User: The target is an ImmA/IrrE family metallo-endopeptidase from Streptococcus uberis: MTAEELCESHGIPIYYFEGNDIDKEGIYNPYYNAIAINSNLDGIKKKKVIYHEFGHKDHTINFYNIHREKAEAQANRKMIRCLLEEYLPQLEDISEFNYIQFMEFAELTTNAEEAIILEELRKLVGN

The starting design is an 88-residue minibinder: MEEILRKAVKAYTRVILNLFFYLGENFPGAGIEEFERFKKIYEMAEKAKTEEDLEEVLKELKELIEAIAKLIEKLEKEKAKEEGNEGN

Predicted starting complex, target first:
């Protein structure tokens, strides 16, 4: 299931735009329940931005305005979870999972992101 | 030419998406019909195969931008009258 298919399955259409908006690669519009993505993104970078904005679907406008940093952290966690949900089925056996290879695939680099990967993996596999 | 037209369509799409953000934030509940019209135009753009198709999409986008701008102008004018007793 592609990132676009995931969003569509939740009733969230994606619209691609072009422009030199340096501060915005994507945005979730809560007023019309839609995601806008800069068309200059491709590959894994595009997918990460789509999943991040998808993570905002459960944030009320009030929550986002009051708890912006927390909302962004939750969206980042959701993005990592979505990437894991996509990545794990490609393995013959879950015991083959290597978080370093996953981080290279997902272009994740920080200790904080590593910790999130391990936490979300445990939730997905039940341990 | 086709590549330039496709870039222009995406540039106008950016304008419209920003207008919808403004409209939703400042006038909740407004713009529903305009957003449905945008969805149809976006589908036209996805199905566009020729330069004539893309030129029609651009025309539709320009007309929609104008319609949204007029809607916003009316809504702001109405809001100003409610907050004050003078229209200008």
């Amino acid at each position: 299931m592609t990132a676009e298919e995931l969003c569509e399955s939740h009733g969230i259409p994606i619209y691609y735009f072009e422009g030199n908006d340096i501060d915005k690669e994507g945005i979730y519009n809560p007023y019309y329940n839609a995601i806008a993505i800069n068309s200059n993104l491709d590959g894994i970078k595009k997918k990460k931005v789509i999943y991040h904005e998808f993570g905002h679907k459960d944030h009320t406008i009030n929550f986002y305005n009051i708890h912006r940093e927390k909302a962004e952290a939750q969206a980042n966690r959701k993005m990592i979870r979505c990437l894991l949900e996509e990545y794990l089925p490609q393995l013959e056996d879950i015991s083959e999972f290597n978080y370093i290879q996953f981080m290279e695939f997902a272009e994740l680099t920080t200790n904080a992101e590593e910790a999130i990967i391990l936490e979300e993996l445990r939730k997905l596999v039940g341990n | 030419m086709e590549e330039i037209l496709r870039k222009a369509v995406k540039a106008y799409t950016r304008v419209i998406l920003n207008l919808f953000f403004y409209l939703g934030e400042n006038f909740p509940g407004a713009g529903i019909e305009e957003f449905e019209r945008f969805k149809k135009i976006y589908e036209m753009a996805e199905k566009a195969k020729t330069e004539e198709d893309l030129e029609e999409v651009l025309k539709e986008l320009k007309e929609l931008i104008e319609a949204i701008a007029k809607l916003i102008e009316k809504l702001e004018k109405e809001k100003a009258k409610e907050e004050g007793n003078e229209g200008n």

Where do they meet?

Model: The binder's first two helices cover target strand residues, including Tyr15, Phe17, Ile27 and Asn29, and target loops carrying Glu18, Asp21, Tyr31 and Tyr32. Structures and outcomes alike are computed rather than measured, with each effect drawn from comparing scores of predicted interfaces. Each binder mutant is built on and judged against the best design so far, called the reference.

User: What about lysine 39 to arginine with tyrosine 42 to methionine?

Model: In helix 2, Lys39 grazes target Tyr15, while Tyr42 rests against it and hydrogen-bonds to the target Tyr16 backbone. The mutant is a far poorer predicted binder. It has no reliable pose, possibly because methionine lacks tyrosine's ring and hydroxyl.

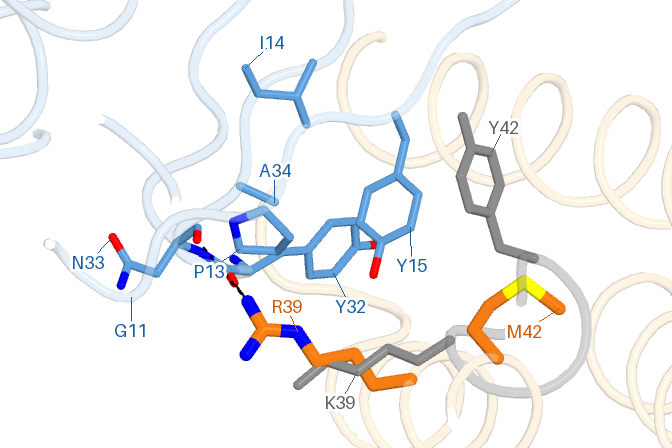
Lysine 39 to arginine and tyrosine 42 to methionine, with old side chains gray, new ones orange and target residues, including Tyr15, blue. Only one of the repeated predictions is pictured each time, with dashes for its possible hydrogen bonds; some don't hold up in repeat predictions, and the text doesn't count them.

User: And phenylalanine 20 to leucine with phenylalanine 38 to glutamate?

Model: Phe20 in helix 1 touches target Tyr32, and Phe38 in helix 2 touches target Tyr15. This pair is expected to hurt greatly. The binder's placement becomes uncertain; a carboxylate may be a poor partner for the target Tyr15 ring.

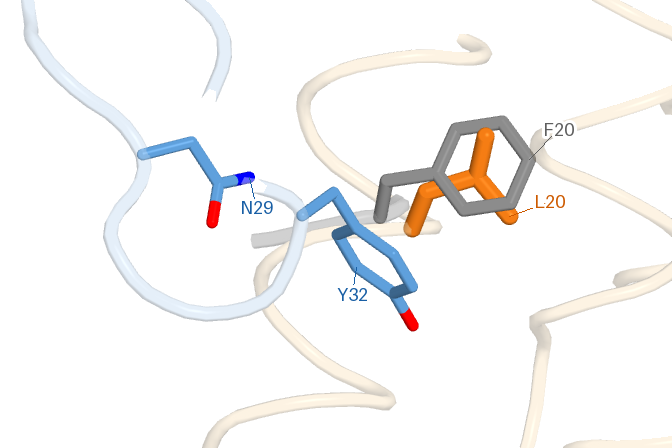
Phenylalanine 20 to leucine, overlaid on the reference pose near target Asn29 and Tyr32.

User: How do arginine 14 to glycine and glutamate 25 to asparagine fare?

Model: In helix 1, Arg14 contacts target Phe17 and Gly19 and forms a salt bridge with target Asp21; Glu25 meets target Tyr31. The mutant is superior by the score and becomes the reference. Gly14 makes little contact, Asn25 stays against target Tyr31, and binder Asn18 now reaches target Asp21. Removing arginine's bulk may let that loop settle, though neither mutation is tested alone.

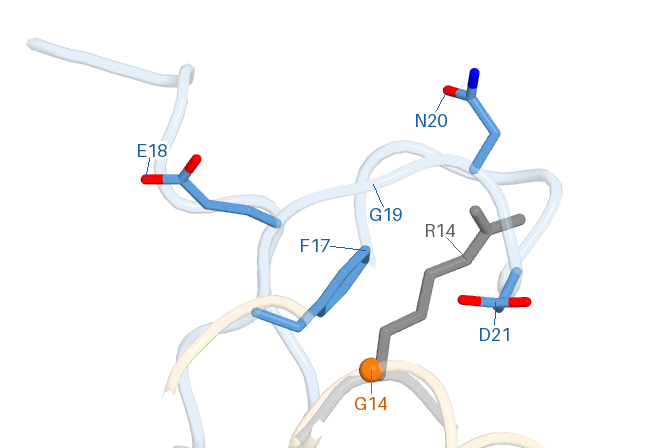
Arginine 14 to glycine near target Phe17 and Asp21.

User: What of leucine 17 to tyrosine with proline 28 to alanine?

Model: Leu17 in helix 1 lies against target Tyr15 and Phe17; Pro28, in a loop, has no lasting contact. The result is far inferior by the score. Tyr17 hydrogen-bonds to the backbone of target Ile27, Asn29 and Ala34, but leucine's contacts disappear and binder Asn18 leaves target Asp21. The larger ring probably fits differently.

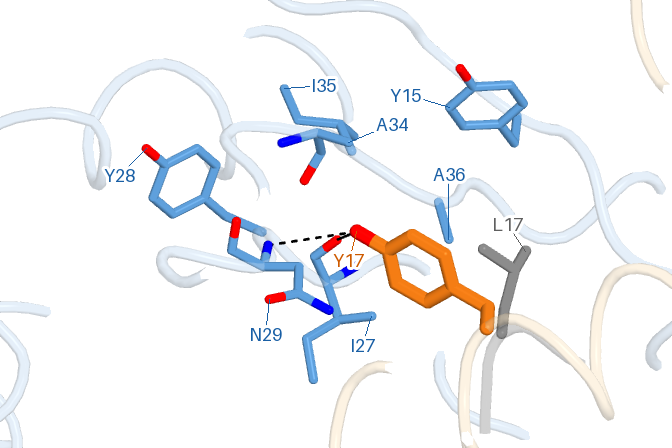
Leucine 17 to tyrosine among target Ile27, Asn29 and Ala34.

User: And leucine 17 to asparagine with tyrosine 42 to glutamate?

Model: Both original residues touch target Tyr15. Predicted binding is much poorer. No dependable pose emerges, plausibly because two polar replacements cover this aromatic patch badly.

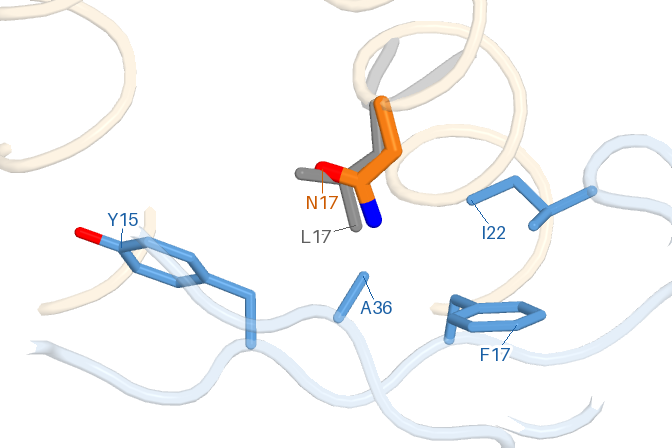
Leucine 17 to asparagine, overlaid on the reference pose near target Tyr15 and Phe17.

User: What follows from phenylalanine 38 to leucine and lysine 39 to methionine?

Model: Phe38 leans on target Tyr15, which Lys39 only brushes. These mutations are expected to hurt badly. The complex cannot be modelled with confidence, suggesting that hydrophobicity alone may not replace a flat ring at position 38.

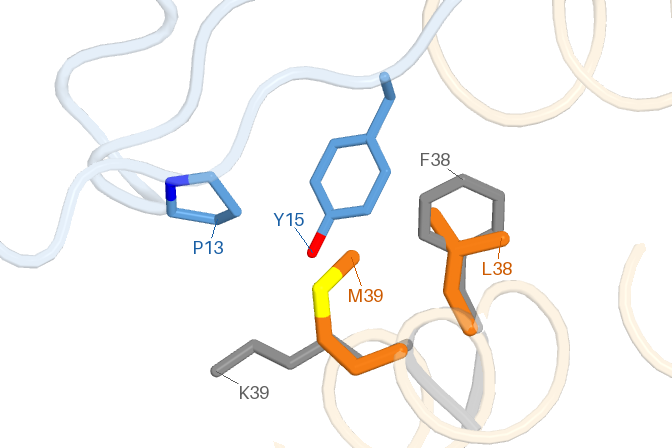
Phenylalanine 38 to leucine and lysine 39 to methionine, overlaid on the reference pose by target Pro13 and Tyr15.

User: How about lysine 10 to arginine with leucine 17 to isoleucine?

Model: Lys10 in helix 1 touches target Phe17, Glu18 and Ser39, sharing a backbone hydrogen bond with that glutamate; Leu17 meets target Tyr15 and Phe17. By the score, the mutant is far inferior. Arg10 keeps the bond and adds a salt bridge, but Ile17 loses target Tyr15 and Asn18 loses target Asp21. Isoleucine's branching near the backbone may spoil the fit.

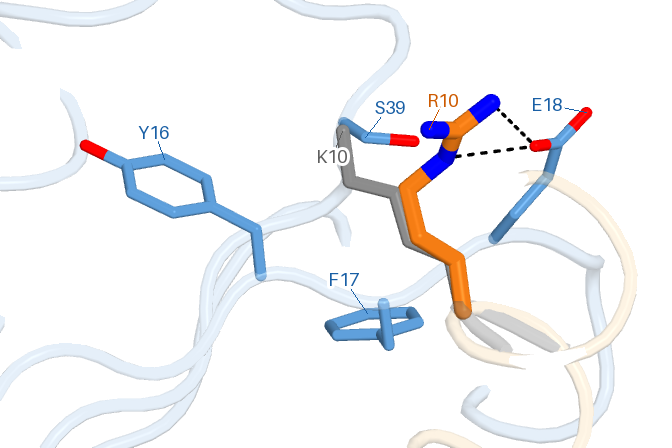
Lysine 10 to arginine beside target Glu18 and Ser39.

User: And lysine 7 to serine with tyrosine 42 to tryptophan?

Model: Lys7 in helix 1 skims target Glu18, while Tyr42 engages target Tyr15 and the Tyr16 backbone. This is a much poorer predicted binder. Ser7 hydrogen-bonds to target Glu18, and Trp42 touches both target tyrosines but lacks the backbone bond, which may be the costly loss.

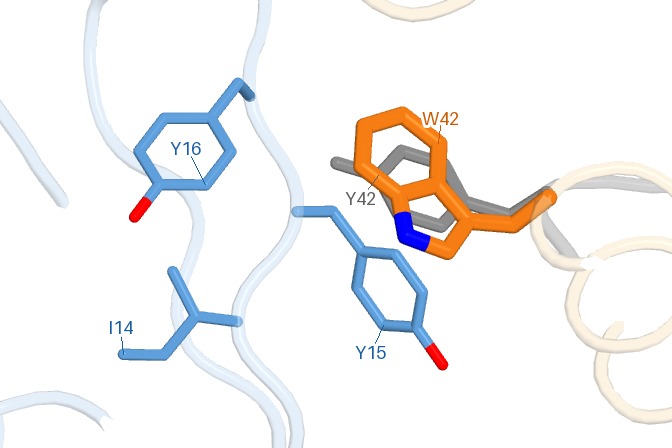
Tyrosine 42 to tryptophan beside target Tyr15 and Tyr16.

User: What about asparagine 18 to lysine with phenylalanine 20 to leucine?

Model: In helix 1, Asn18 contacts target Asp21 and Phe20 contacts target Tyr32. The pair is expected to hurt severely. The binder shifts: Leu20 gains a backbone hydrogen bond to target Tyr32, but Lys18 finds no steady partner and Lys10 loses its bond to target Glu18. Releasing that loop probably outweighs the gains.

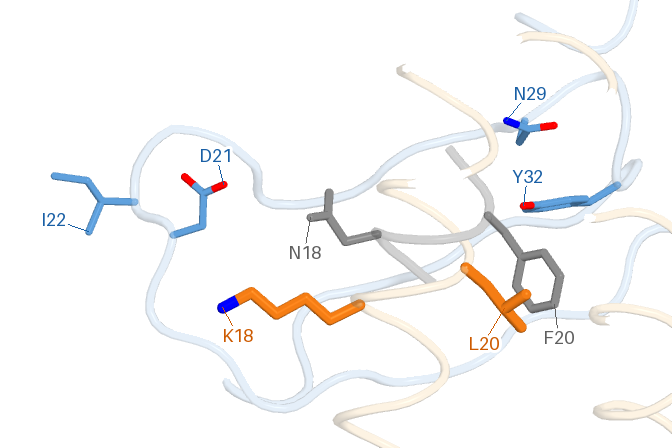
Asparagine 18 to lysine and phenylalanine 20 to leucine near target Asp21 and Tyr32.

User: And alanine 11 to lysine with phenylalanine 35 to tyrosine?

Model: Ala11 in helix 1 grazes target Glu18 and Asp21; Phe35 in helix 2 contacts target Tyr15, Tyr32 and Ala34. The score is essentially unchanged, so the reference stays. Lys11 reaches target Glu18, and Tyr35 hydrogen-bonds to target Tyr15, perhaps just offsetting the packing it gives up.

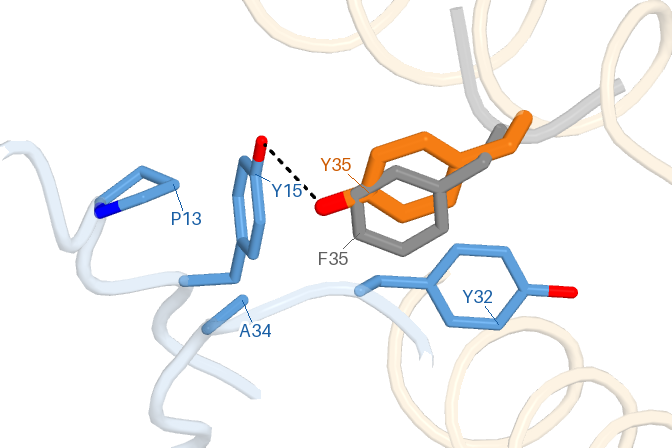
Phenylalanine 35 to tyrosine near target Tyr15 and Tyr32.

User: What do phenylalanine 21 to histidine and phenylalanine 38 to glycine do?

Model: Phe21 in helix 1 covers target Ile27, Tyr28 and Asn29, and Phe38 meets target Tyr15. The mutant is far inferior by the score. Its pose is unresolved, probably because one ring turns polar while the other vanishes.

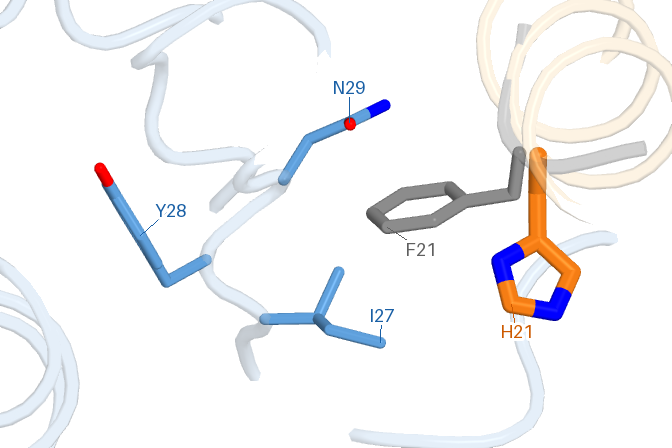
Phenylalanine 21 to histidine, overlaid on the reference pose near target Ile27, Tyr28 and Asn29.

User: What about glycine 14 to arginine, leucine 17 to phenylalanine, asparagine 18 to leucine and asparagine 25 to glycine?

Model: Gly14 brushes target Asp21 and its neighbours, Leu17 touches target Tyr15 and Phe17, Asn18 target Asp21, and Asn25 target Tyr31. Together the mutations are expected to hurt greatly. No trustworthy pose remains; added bulk at positions 14 and 17 may crowd the interface.

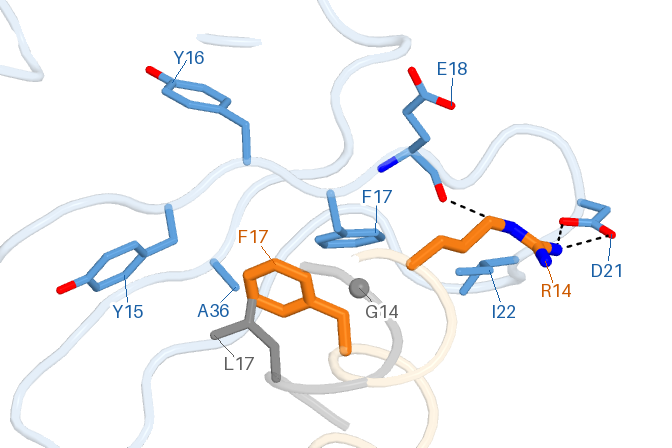
Leucine 17 to phenylalanine and glycine 14 to arginine near target Tyr15, Phe17 and Asp21.

User: And asparagine 18 to arginine, leucine 23 to isoleucine, isoleucine 32 to aspartate and aspartate 53 to glutamate?

Model: Asn18 meets target Asp21. Ile32 in helix 2 rests on target Tyr32, which Leu23 in helix 1 skims, and Asp53 in helix 3 has no steady contact. This is a better predicted binder and the new reference. Arg18 stays against target Asp21, Ile23 and Asp32 only graze target Tyr32, and Glu53 remains uninvolved. Arginine may complement the target's aspartate, but the contacts do not single out a cause.

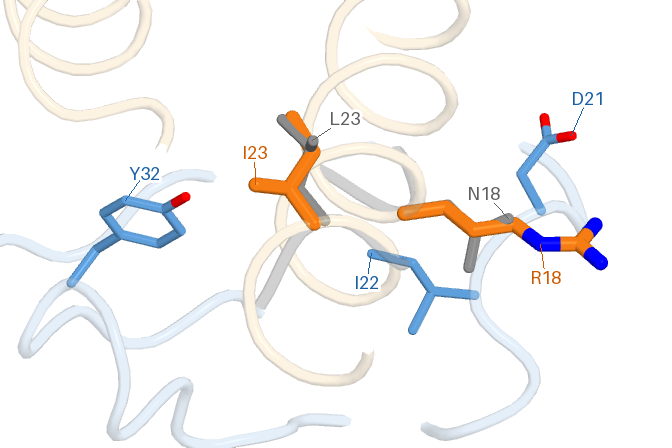
Asparagine 18 to arginine and leucine 23 to isoleucine near target Asp21 and Tyr32.

User: How do phenylalanine 38 to histidine and lysine 39 to histidine compare?

Model: Phe38 sits against target Tyr15, with Lys39 at its fringe. Predicted binding is about level, and the reference stands. His38 preserves the packing and His39 hydrogen-bonds to target Tyr15. Since mutants with glutamate, leucine or glycine at position 38 fare badly, a flat ring may be what matters there.

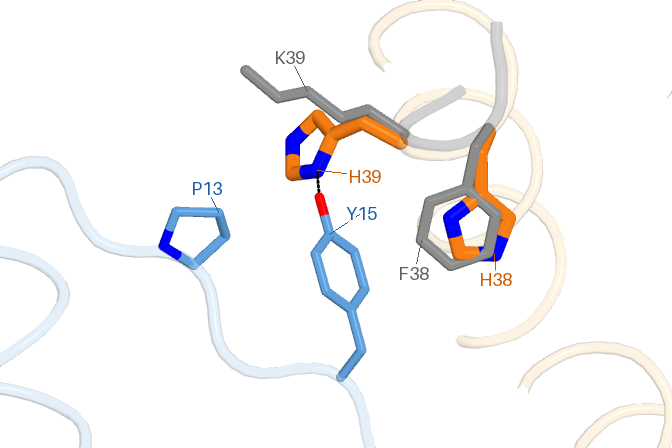
Phenylalanine 38 to histidine and lysine 39 to histidine beside target Pro13 and Tyr15.

User: What of phenylalanine 20 to leucine with isoleucine 68 to alanine?

Model: Phe20 touches target Tyr32; Ile68 in helix 3 has no regular target contact. Superior by the score, this mutant becomes the reference. Leu20 scarcely reaches target Tyr32, but binder Phe21 gains that ring and target Ala36, and Val15 gains target Asp21. Some contacts lapse, including Leu17 with target Phe17. The interface may be resettling favorably, but Leu20 also appears in two much poorer mutants, so its companions seem to matter.

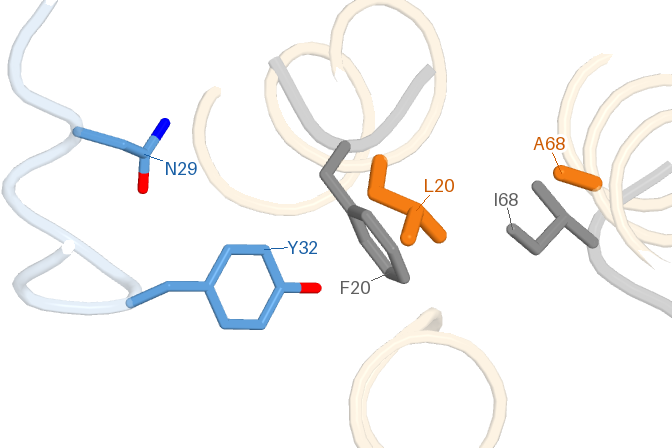
Phenylalanine 20 to leucine and isoleucine 68 to alanine, with target Asn29 and Tyr32.

User: And aspartate 32 to isoleucine with alanine 45 to leucine?

Model: In this reference, Asp32 touches and hydrogen-bonds to target Tyr31; Ala45 in helix 2 has no stable contact. The mutant is a far poorer predicted binder. Ile32 keeps the packing without the bond. Despite gains elsewhere, Lys10 loses its backbone bond to target Glu18, and Val15 and Asn25 lose contacts. Either the lost polarity or leucine's bulk could be responsible.

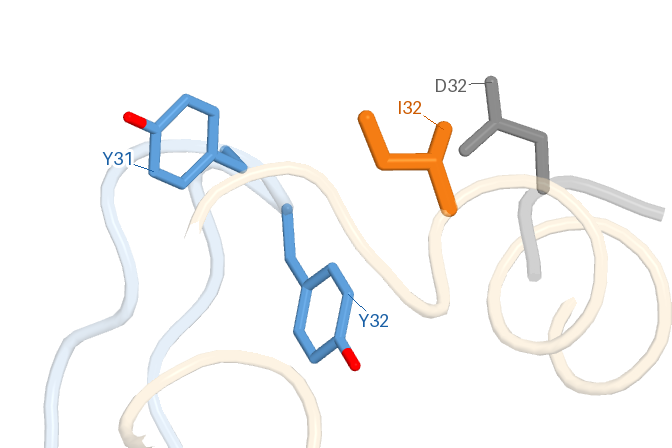
Aspartate 32 to isoleucine beside target Tyr31 and Tyr32.

User: What about glycine 14 to arginine, arginine 18 to leucine, asparagine 25 to glutamate and alanine 45 to leucine?

Model: Gly14 skims target Asp21, with which Arg18 now forms a salt bridge. Asn25 hydrogen-bonds to target Asn29 and touches target Ile61, while Ala45 has no steady partner. The set is expected to hurt badly. Glu25 keeps both contacts and Arg14 pairs with target Asp23, but Leu18 and Val15 lose target Asp21. The new salt bridge may be a poor substitute, though Leu45 could also contribute.

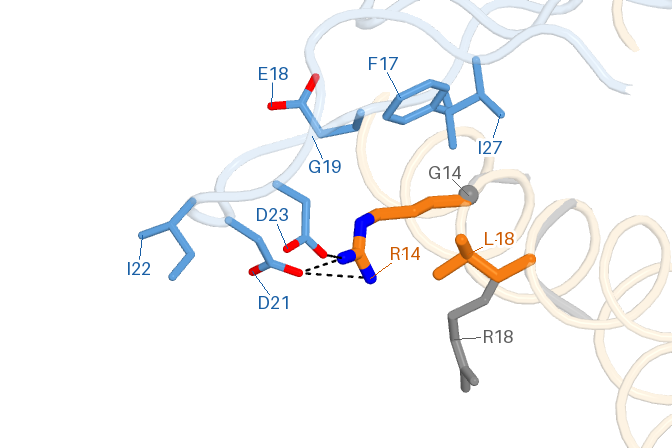
Glycine 14 to arginine and arginine 18 to leucine near target Phe17, Asp21 and Asp23.

User: And leucine 17 to alanine with lysine 39 to glutamate?

Model: Leu17 presses on target Tyr15, which Lys39 grazes. The mutant is greatly inferior by the score. Glu39 still grazes that ring, whereas Ala17 loses it and merely brushes target Ile22, so alanine is probably too short.

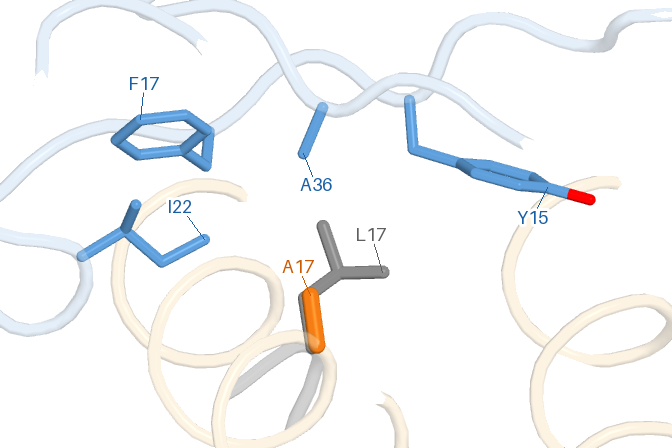
Leucine 17 to alanine near target Tyr15, Phe17 and Ile22.

User: Which design is best overall?

Model: It is the current reference, a far better predicted binder than the start: MEEILRKAVKAYTGVILRLLFYIGNNFPGAGDEEFERFKKIYEMAEKAKTEEELEEVLKELKELIEAAAKLIEKLEKEKAKEEGNEGN

It carries Gly14, Arg18, Leu20, Ile23, Asn25, Asp32, Glu53 and Ala68.

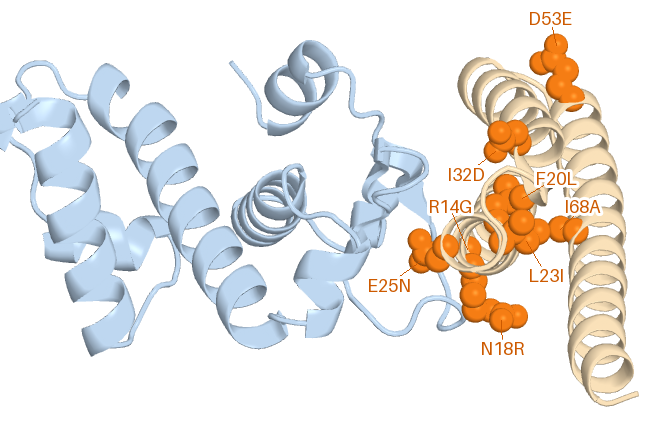
The final complex, with the target pale blue, the binder pale orange and side chains that differ from the start as orange spheres.

User: What does this target want from a binder?

Model: The predictions favor surrounding target Tyr15 with leucine at binder position 17, rings at 35 and 38, and tyrosine at 42, which also bonds to the target Tyr16 backbone. Binder Phe21 supplies a hydrophobic ring against target Ile27, Asn29, Tyr32 and Ala36.

Around this core, they favor Lys10's backbone bond and Lys7's salt bridge to target Glu18, and a small residue at 14 with Arg18 facing target Asp21. Polar Asn25 and Asp32 provide hydrogen bonds to target Asn29 and Tyr31.

They disfavor reshaping Leu17, replacing Tyr42, removing the ring at 38, and placing lysine or leucine at 18 or leucine at 45. Because the mutations always come in groups, each of these preferences is an inference.